# A nanobody at the surface of a ROK family protein

The starting design is a nanobody (VHH) that lies across a helix and the neighbouring strand and loop of its target, a ROK family protein from Candidatus Minimicrobia.

Target sequence: MIITVDTGGTKTLVASFDEEKNPKHIIKFPTPKNVNQYIQRVADQIHLIANDKPIDAISVALPGVVKDGVAVWCQNFGWNNQPIRELFSEHFPIATNIYRQ

Starting nanobody: EVQLQESGGGLVQAGGSLRLSCAASGRTSSIKAMGWFRQAPGKEREFVAEIIWSGGRTYYADSVKGRFTISRDNAKNTVYLQMNSLKPEDTAVYYCAALAGSDELEWYWGQGTQVTVSS

Predicted starting complex, target first:
């Protein structure tokens, strides 16, 4: 399955997609502003949706400036040089793709 | 395969309290998480609270943190929402939700219960 995380300033959307790229499980929740709380909240939701099935890819969109898996600047949250990909690697064996929204 | 029944809604004055209950039946051993969502007229349904079955971690919308508490009774497959310090802005239909399944997970929804907070 493919997991996408659309991180907005106020709300975060987590969705899964099947092999036909149809959305299956969608949940929207308030975006935690603390980076460690954000990682835990998103990781919990991904683990729930995956239900121990293989995850082929995880794509995470963030507002602000992102480089090489680092949230260089997310003014909405006060994040500065936060290692988002590395933090997610503690929860998932596959590398996460981190994008600027 | 999972059925949800909400109860405990009603009319309450601002500053008051209500306790919502949601009893799950059917294939309840397949439940992975339960939560509460709400919908006010003319607005989209919004997240209120969630409890993760494994480990019991809880999450809340910012607008309800410190006022609402989600909890569960493991023996009864029931979740509760204790709502304190209610405000008129909390007026909505409250829906219980469960994420459940053995292989493919599905969201199951209750019929909703009306909460009306008057000033």

Numbering is sequential along each chain and follows no antibody scheme. The binder's CDR2 loop meets the target helix at Gln40, Arg41 and Asp44, while binder Ala33, Ile52 and Leu99 gather around target Leu48. CDR3 reaches target His25 and Ile27 on the strand and Asn51 and Lys53 in the loop, and the framework rests against target residues 27 to 30.

All structures and effects of changes described here are computed, not measured. Each candidate is made from, and compared with, the template, meaning the best design so far.

## CDR2 on the helix, CDR3 beside the loop

Binder Arg57 lies against target Gln40 and forms a salt bridge with target Asp44. Binder Leu105 touches target Asn51 and makes a backbone hydrogen bond to target His25. What does R57Y+L105K do?

Result: Predicted affinity is far lower, and no reliable pose emerges. Losing a charge pair while putting a charge in place of a hydrophobic side chain could hurt at both sites.

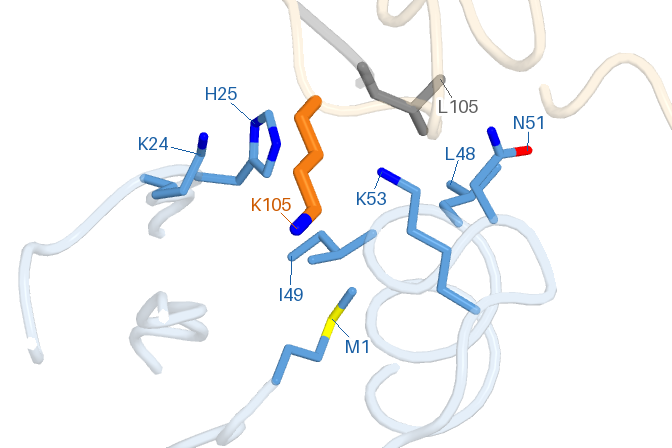
L105K is overlaid on the template's pose near target His25, Ile49 and Asn51, with the old side chain gray, the new one orange and target residues blue. Throughout, dashed lines are the polar contacts of just the one model drawn; the text goes by what most predictions agree on, which may be fewer bonds.

What about R57S+G101A, which replaces the same arginine along with a CDR3 glycine that only grazes target Asn51?

Result: The candidate ranks lower, and its placement is uncertain. Serine may be too short to reach target Asp44, and alanine may restrict the CDR3 backbone.

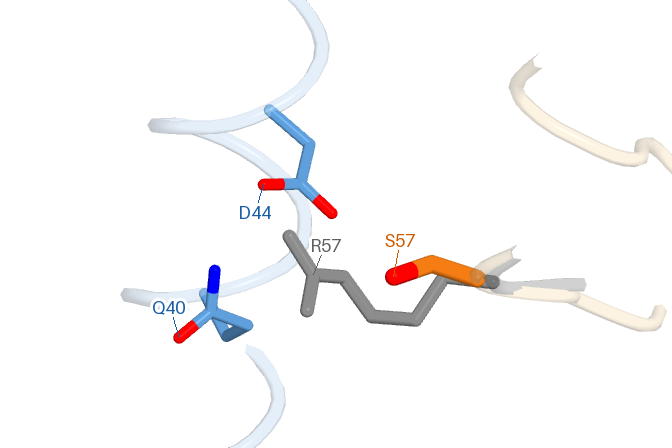
R57S is shown beside target Gln40 and Asp44.

In CDR2, binder Glu50 pairs with the opposite charge of target Arg41. How does E50T+G101T fare, again altering the glycine near target Asn51?

Result: The calculation strongly disfavors it and settles on no dependable arrangement. Threonine cannot supply the salt bridge, and its branched side chain may also suit position 101 poorly.

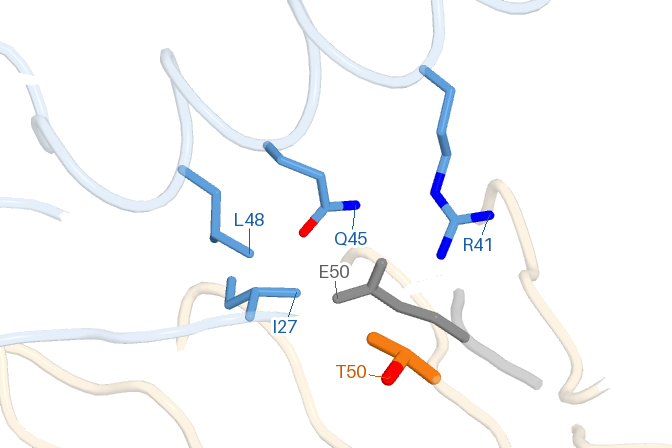
E50T appears with target Arg41, Gln45 and Leu48.

Binder Tyr59 in CDR2 rests on target Arg41 and Asp44, hydrogen bonding to the latter, and Leu99 in CDR3 touches target Leu48. What follows from Y59N+L99I?

Result: The modelled interaction gets much weaker. There is no trustworthy pose to inspect, but asparagine probably cannot cover the helix as an aromatic ring does.

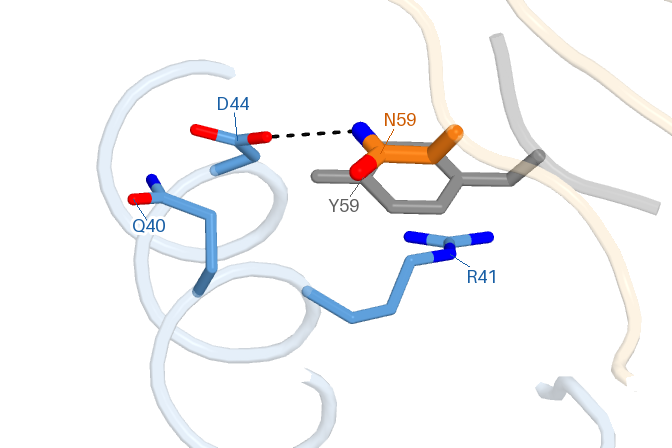
Y59N is shown against target Gln40, Arg41 and Asp44.

R57D+L105N replaces the arginine paired with target Asp44 and the leucine beside target His25 and Asn51. Which way does the ranking move?

Result: It falls sharply, leaving the binding geometry unresolved. The new aspartate may repel target Asp44, while asparagine gives up leucine's nonpolar surface.

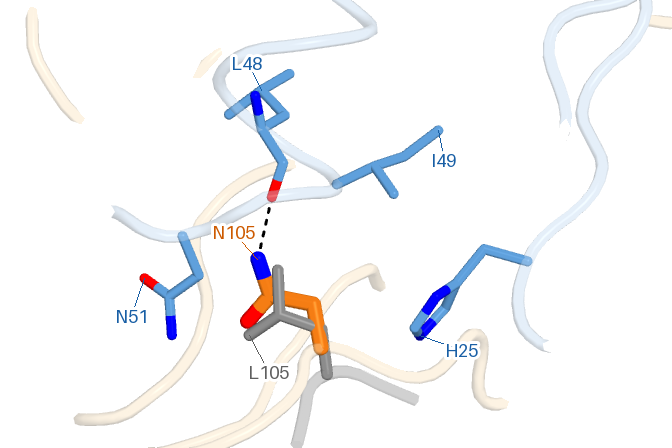
L105N sits among target His25, Leu48, Ile49 and Asn51.

In CDR1, binder Lys32 only brushes target Leu48 and Asn51. What happens with K32H+Y59E, which also replaces the tyrosine on target Arg41 and Asp44?

Result: The pair is predicted to be highly deleterious, and the binder cannot be placed with confidence. A plausible cause is the exchange of a ring for a negative charge next to target Asp44.

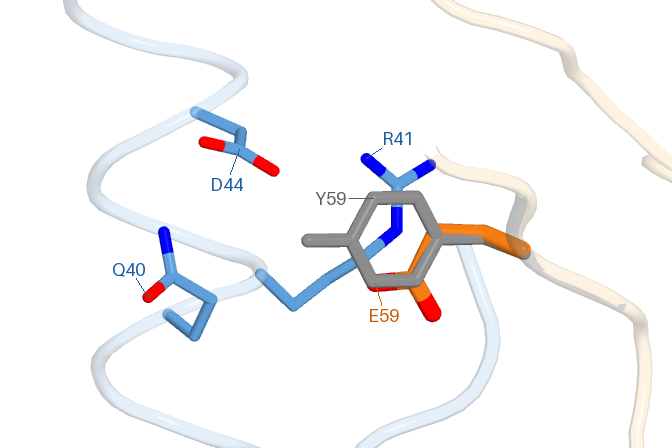
Y59E is laid onto the template's pose by target Gln40, Arg41 and Asp44.

Binder Asp103 in CDR3 makes backbone hydrogen bonds to target Asn51 and Lys53, plus a salt bridge to that lysine. How does Y59Q+D103M, changing it together with the helix-facing tyrosine, compare?

Result: Predicted affinity is lower, with no well-defined pose. The missing ring, the missing charge or both could be responsible. The starting design remains the template.

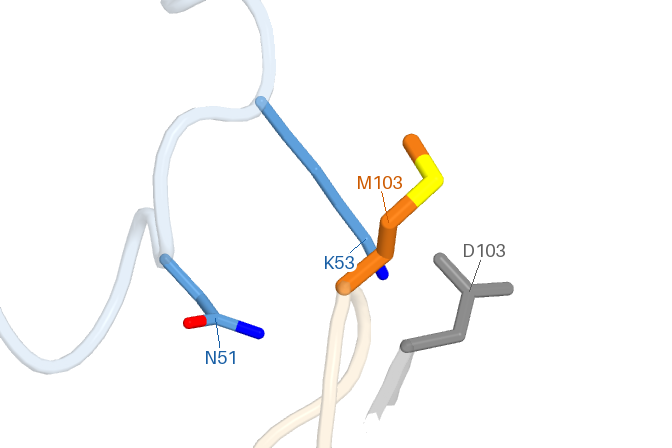
D103M is superimposed on the template's pose near target Asn51 and Lys53.

## Around target Leu48 and the end of the helix

Binder Ala33 in CDR1 touches target Leu48, whereas Ser54 in CDR2 has no consistent partner. What is the effect of A33M+S54R?

Result: The calculation favors it, and it becomes the template. Met33 keeps the contact with target Leu48, and Arg54 forms a salt bridge with target Asp52. Hydrogen bonds appear from binder Glu50 to target Gln45 and from the Gly101 backbone to target Asn51. Binder Phe47, Leu99 and Trp107 lose their packing against target Phe29, Leu48 and Ile27, respectively. The longer side chains may secure the end of the helix, though neither can be credited alone.

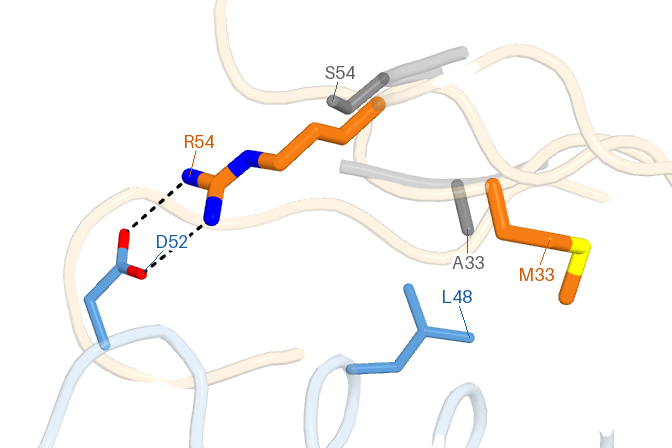
A33M+S54R is shown with target Leu48 and Asp52.

Binder Gly101 now bonds through its backbone to target Asn51, and Leu105 lies against target Ile49 and Asn51. What does G101L+L105H bring?

Result: The candidate ranks far lower. Leu101 touches target Asn51, but His105 finds no stable contact, and binder Asp103 loses its bonds to target Asn51 and Lys53. The pair appears to unseat this stretch of CDR3.

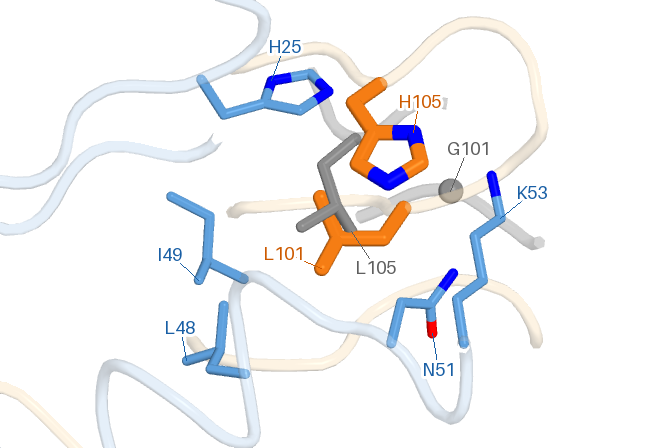
G101L+L105H appears beside target His25, Ile49, Asn51 and Lys53.

Binder Arg57 still meets target Gln40 and Asp44, while Leu99 now scarcely reaches target Ile27 and Leu48. How does R57H+L99I perform?

Result: The modelled interaction gets stronger, and both changes are carried forward. His57 lies against target Gln40 and Asp44 and hydrogen bonds to the aspartate. Binder Ile99 and Lys32 settle against target Leu48 as Ile52 leaves it, and Arg54 gains packing and a hydrogen bond with target His47. A compact polar ring seems able to replace the salt bridge, and isoleucine's branching may fit the helix better.

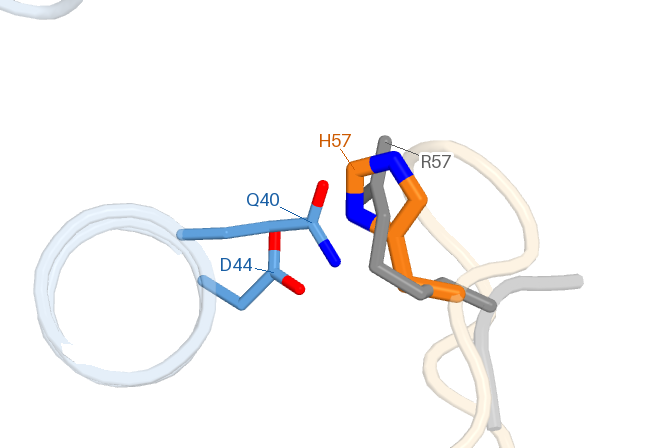
R57H is shown next to target Gln40 and Asp44.

## The helix face around target Arg41 and Asp44

In this template, binder Tyr59 covers target Gln40, Arg41 and Asp44, hydrogen bonding to both backbone and side chains there. Asp103 holds target Lys53 by a backbone hydrogen bond and a salt bridge. What comes of Y59K+D103E?

Result: It is strongly disfavored, and no credible pose is found. Glutamate preserves the charge at 103, so suspicion falls more on lysine, which lacks the ring and may repel target Arg41.

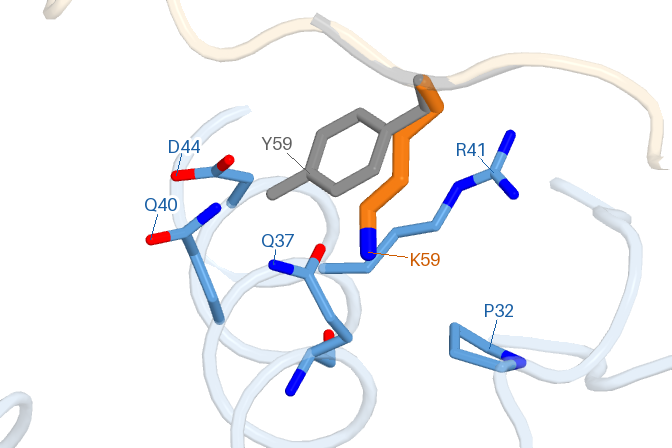
Y59K is overlaid on the template's pose near target Gln40, Arg41 and Asp44.

Binder Ile52 in CDR2 touches target Asp44. Glu104 in CDR3 forms a salt bridge with target Lys24 and both touches and hydrogen bonds to target His25. Where does I52F+E104S rank?

Result: The pair is predicted to be neutral, so the template stays. Phe52 spans target Arg41, Asp44 and Leu48, while Ser104 hardly meets target His25. The backbone bond to target Asn51 passes from binder Gly101 to Ser102, and Glu50 loses its bond to target Gln45. Gains and losses may cancel, or both may be small.

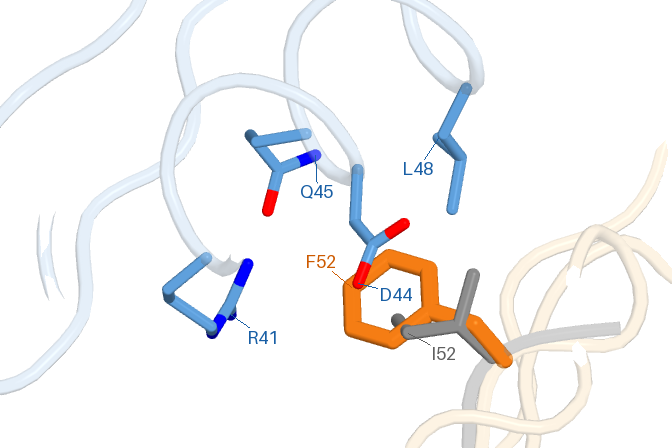
I52F is shown among target Arg41, Asp44, Gln45 and Leu48.

E50D+Y59S shortens the glutamate bonded to target Arg41 and Gln45 and the tyrosine covering target Gln40, Arg41 and Asp44. How does the interface respond?

Result: Predicted affinity drops steeply, and the pose becomes uncertain. Aspartate keeps the charge and serine keeps a hydroxyl, which suggests that reach or packing matters as well.

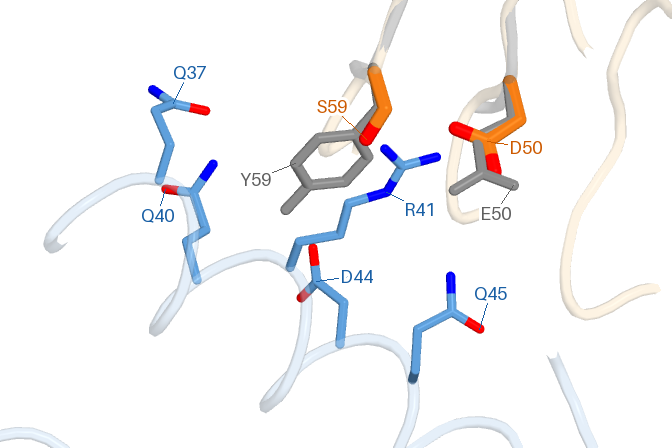
E50D+Y59S is laid onto the template's pose beside target Gln40, Arg41, Asp44 and Gln45.

What if the same tyrosine becomes a larger aromatic and the glycine bonded to target Asn51 gains a side chain, in Y59W+G101Q?

Result: This candidate ranks lower. Trp59 contacts target Gln37, Gln40 and Arg41 and hydrogen bonds to target Asp44, but lacks tyrosine's other hydrogen bonds. Gln101 touches and bonds to target Asn51, while binder Asp103 releases target Lys53 and Leu105 leaves target Leu48. The cost could lie in either loop.

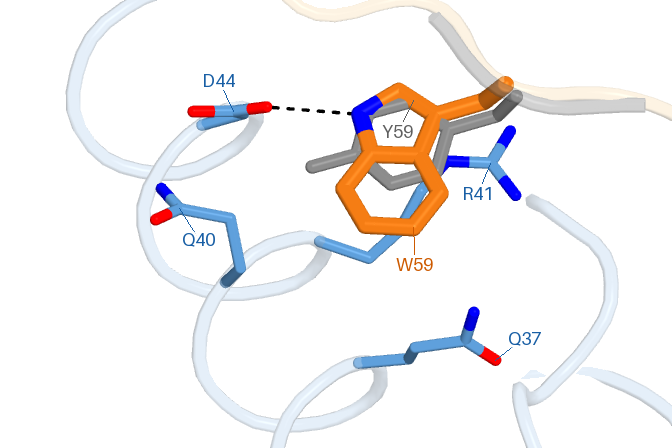
Y59W appears against target Gln37, Gln40, Arg41 and Asp44.

Binder Ser102 in CDR3 makes only glancing contact with target Asn51. What does Y59K+S102D do, changing it alongside the tyrosine on the helix?

Result: The modelled interaction is much weaker, without a reliable pose. Lys59 has now fared badly with different partners, which points toward it without clearing Asp102.

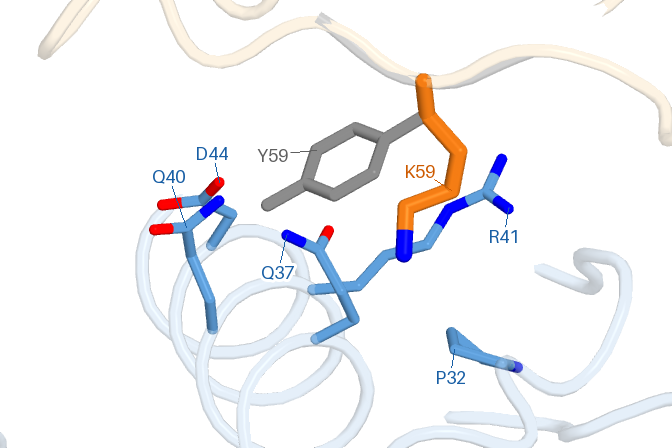
Y59K is superimposed on the template's pose by target Gln37, Gln40, Arg41 and Asp44.

## Between strand and helix, and the middle of the helix

Binder Lys32 touches target Leu48 and hydrogen bonds to target Asn51. Leu105 nestles among target His25, Leu48, Ile49 and Asn51. How does K32T+L105W fare?

Result: It is predicted to be strongly deleterious, and the binder shifts. Thr32 and Trp105 keep their other packing, but neither holds target Asn51. Binder Phe47, Glu50 and Arg54 lose interactions with target Arg41, Gln45 and His47, respectively, while Ile52, Arg54 and Ser102 gain ones with target Leu48, Asp52 and His25. Tryptophan may be too bulky to fit without displacing the binder.

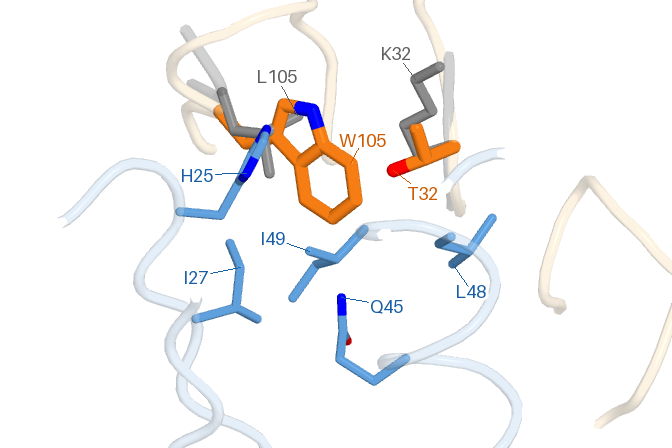
K32T+L105W is shown near target His25, Leu48 and Ile49, with the old binder laid onto the new pose.

I52F+L105I alters the isoleucine on target Asp44 and that same leucine between strand and helix. What is the outcome?

Result: Predicted affinity is higher, and this becomes the template. Phe52 spreads across target Arg41, Asp44 and Leu48, and Ile105 rests on target His25 and Ile49. Binder Ser102 takes over from Gly101 in bonding to target Asn51, while Phe47 and Glu50 lose contacts with target Arg41 and Gln45, respectively. Better hydrophobic fit at one or both sites is a possible reason.

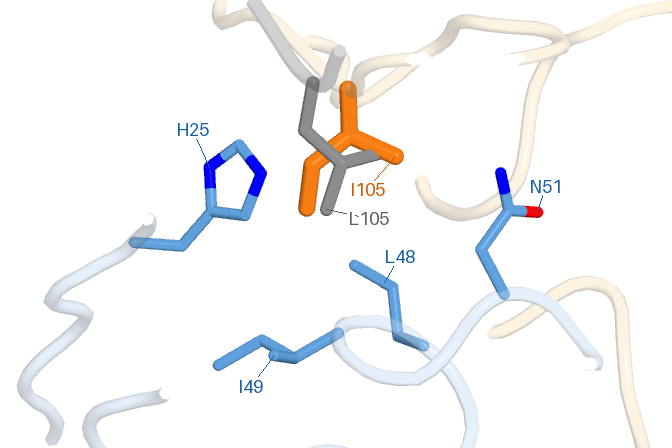
L105I sits beside target His25, Leu48, Ile49 and Asn51.

With binder Phe52 on target Arg41, Asp44 and Leu48, and Asp103 holding target Lys53 only by a backbone bond, what does F52I+D103P do?

Result: The ranking is essentially unchanged, and the template is kept. Ile52 touches just target Asp44, while Pro103 makes backbone bonds to target Asn51 and Lys53. Binder Lys32 trades target Leu48 for a salt bridge with target Asp52, Met33 and Phe47 regain target Leu48 and Arg41, and Ser102 loses its bond to target Asn51. Position 103 seems to act mainly through its backbone here.

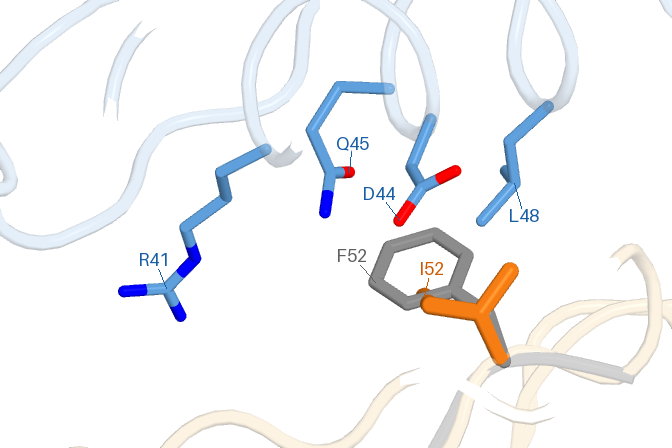
F52I is shown with target Arg41, Asp44, Gln45 and Leu48.

Binder Trp53 in CDR2 has no lasting target contact. What happens when it changes together with the helix-facing phenylalanine, in F52I+W53L?

Result: The calculation shows no clear preference, so the template stands. Leu53 also lacks a steady partner, and Ile52 again reaches only target Asp44. Binder Met33, Phe47 and Glu50 recover contacts with target Leu48, Arg41 and Gln45, while Lys32 and Ser102 lose theirs with target Leu48 and Asn51. Phenylalanine looks dispensable, hinting that L105I matters more in the earlier gain, although it is never tested alone.

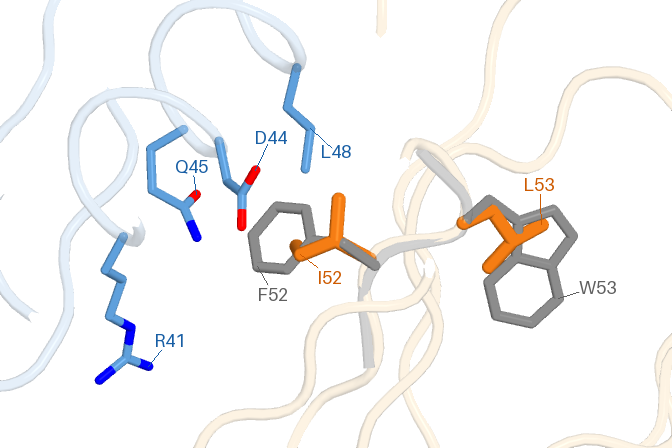
F52I+W53L appears near target Arg41, Asp44, Gln45 and Leu48.

## The whole interface

The best design carries A33M+I52F+S54R+R57H+L99I+L105I. It ranks far above the start, and its interface is predicted with confidence.

Final nanobody: EVQLQESGGGLVQAGGSLRLSCAASGRTSSIKMMGWFRQAPGKEREFVAEIFWRGGHTYYADSVKGRFTISRDNAKNTVYLQMNSLKPEDTAVYYCAAIAGSDEIEWYWGQGTQVTVSS

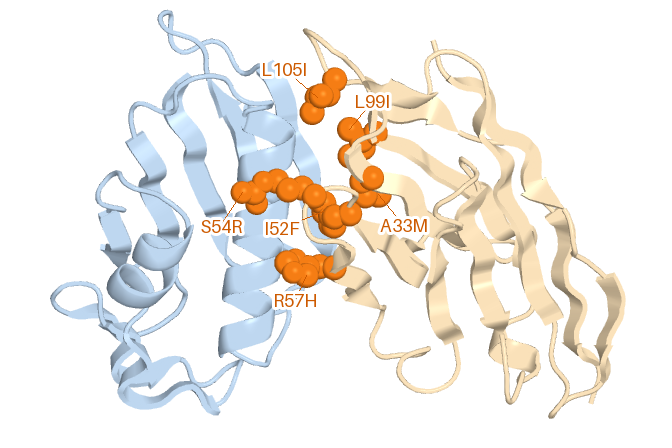
The final complex has the target in pale blue and the binder in pale orange, with side chains that differ from the start as orange spheres.

Because the changes come in pairs, preferences at single positions are inferences. Along the target helix, the predictions favor binder Tyr59, whose ring and hydroxyl engage target Gln40, Arg41 and Asp44. Beside it they favor Glu50, long enough to pair with target Arg41, and a hydrogen bond donor that fits against target Asp44, as His57 does. Either isoleucine or phenylalanine serves at binder position 52.

Toward the end of the helix, the favored combination includes hydrophobic Met33 and Ile99 near target Leu48, Arg54 on target His47, and Lys32 reaching target Leu48 and Asn51. In CDR3, the calculation prefers a medium-sized aliphatic residue, Ile105, against target His25 and Ile49, along with backbone hydrogen bonds to target Asn51 and Lys53. The acidic side chains at binder positions 103 and 104 appear replaceable in some settings.

In the binder, the predictions argue against replacing Tyr59, shortening Glu50, putting tyrosine, serine or aspartate at 57, adding a side chain at Gly101, or placing a charged, polar or bulky aromatic residue at 105.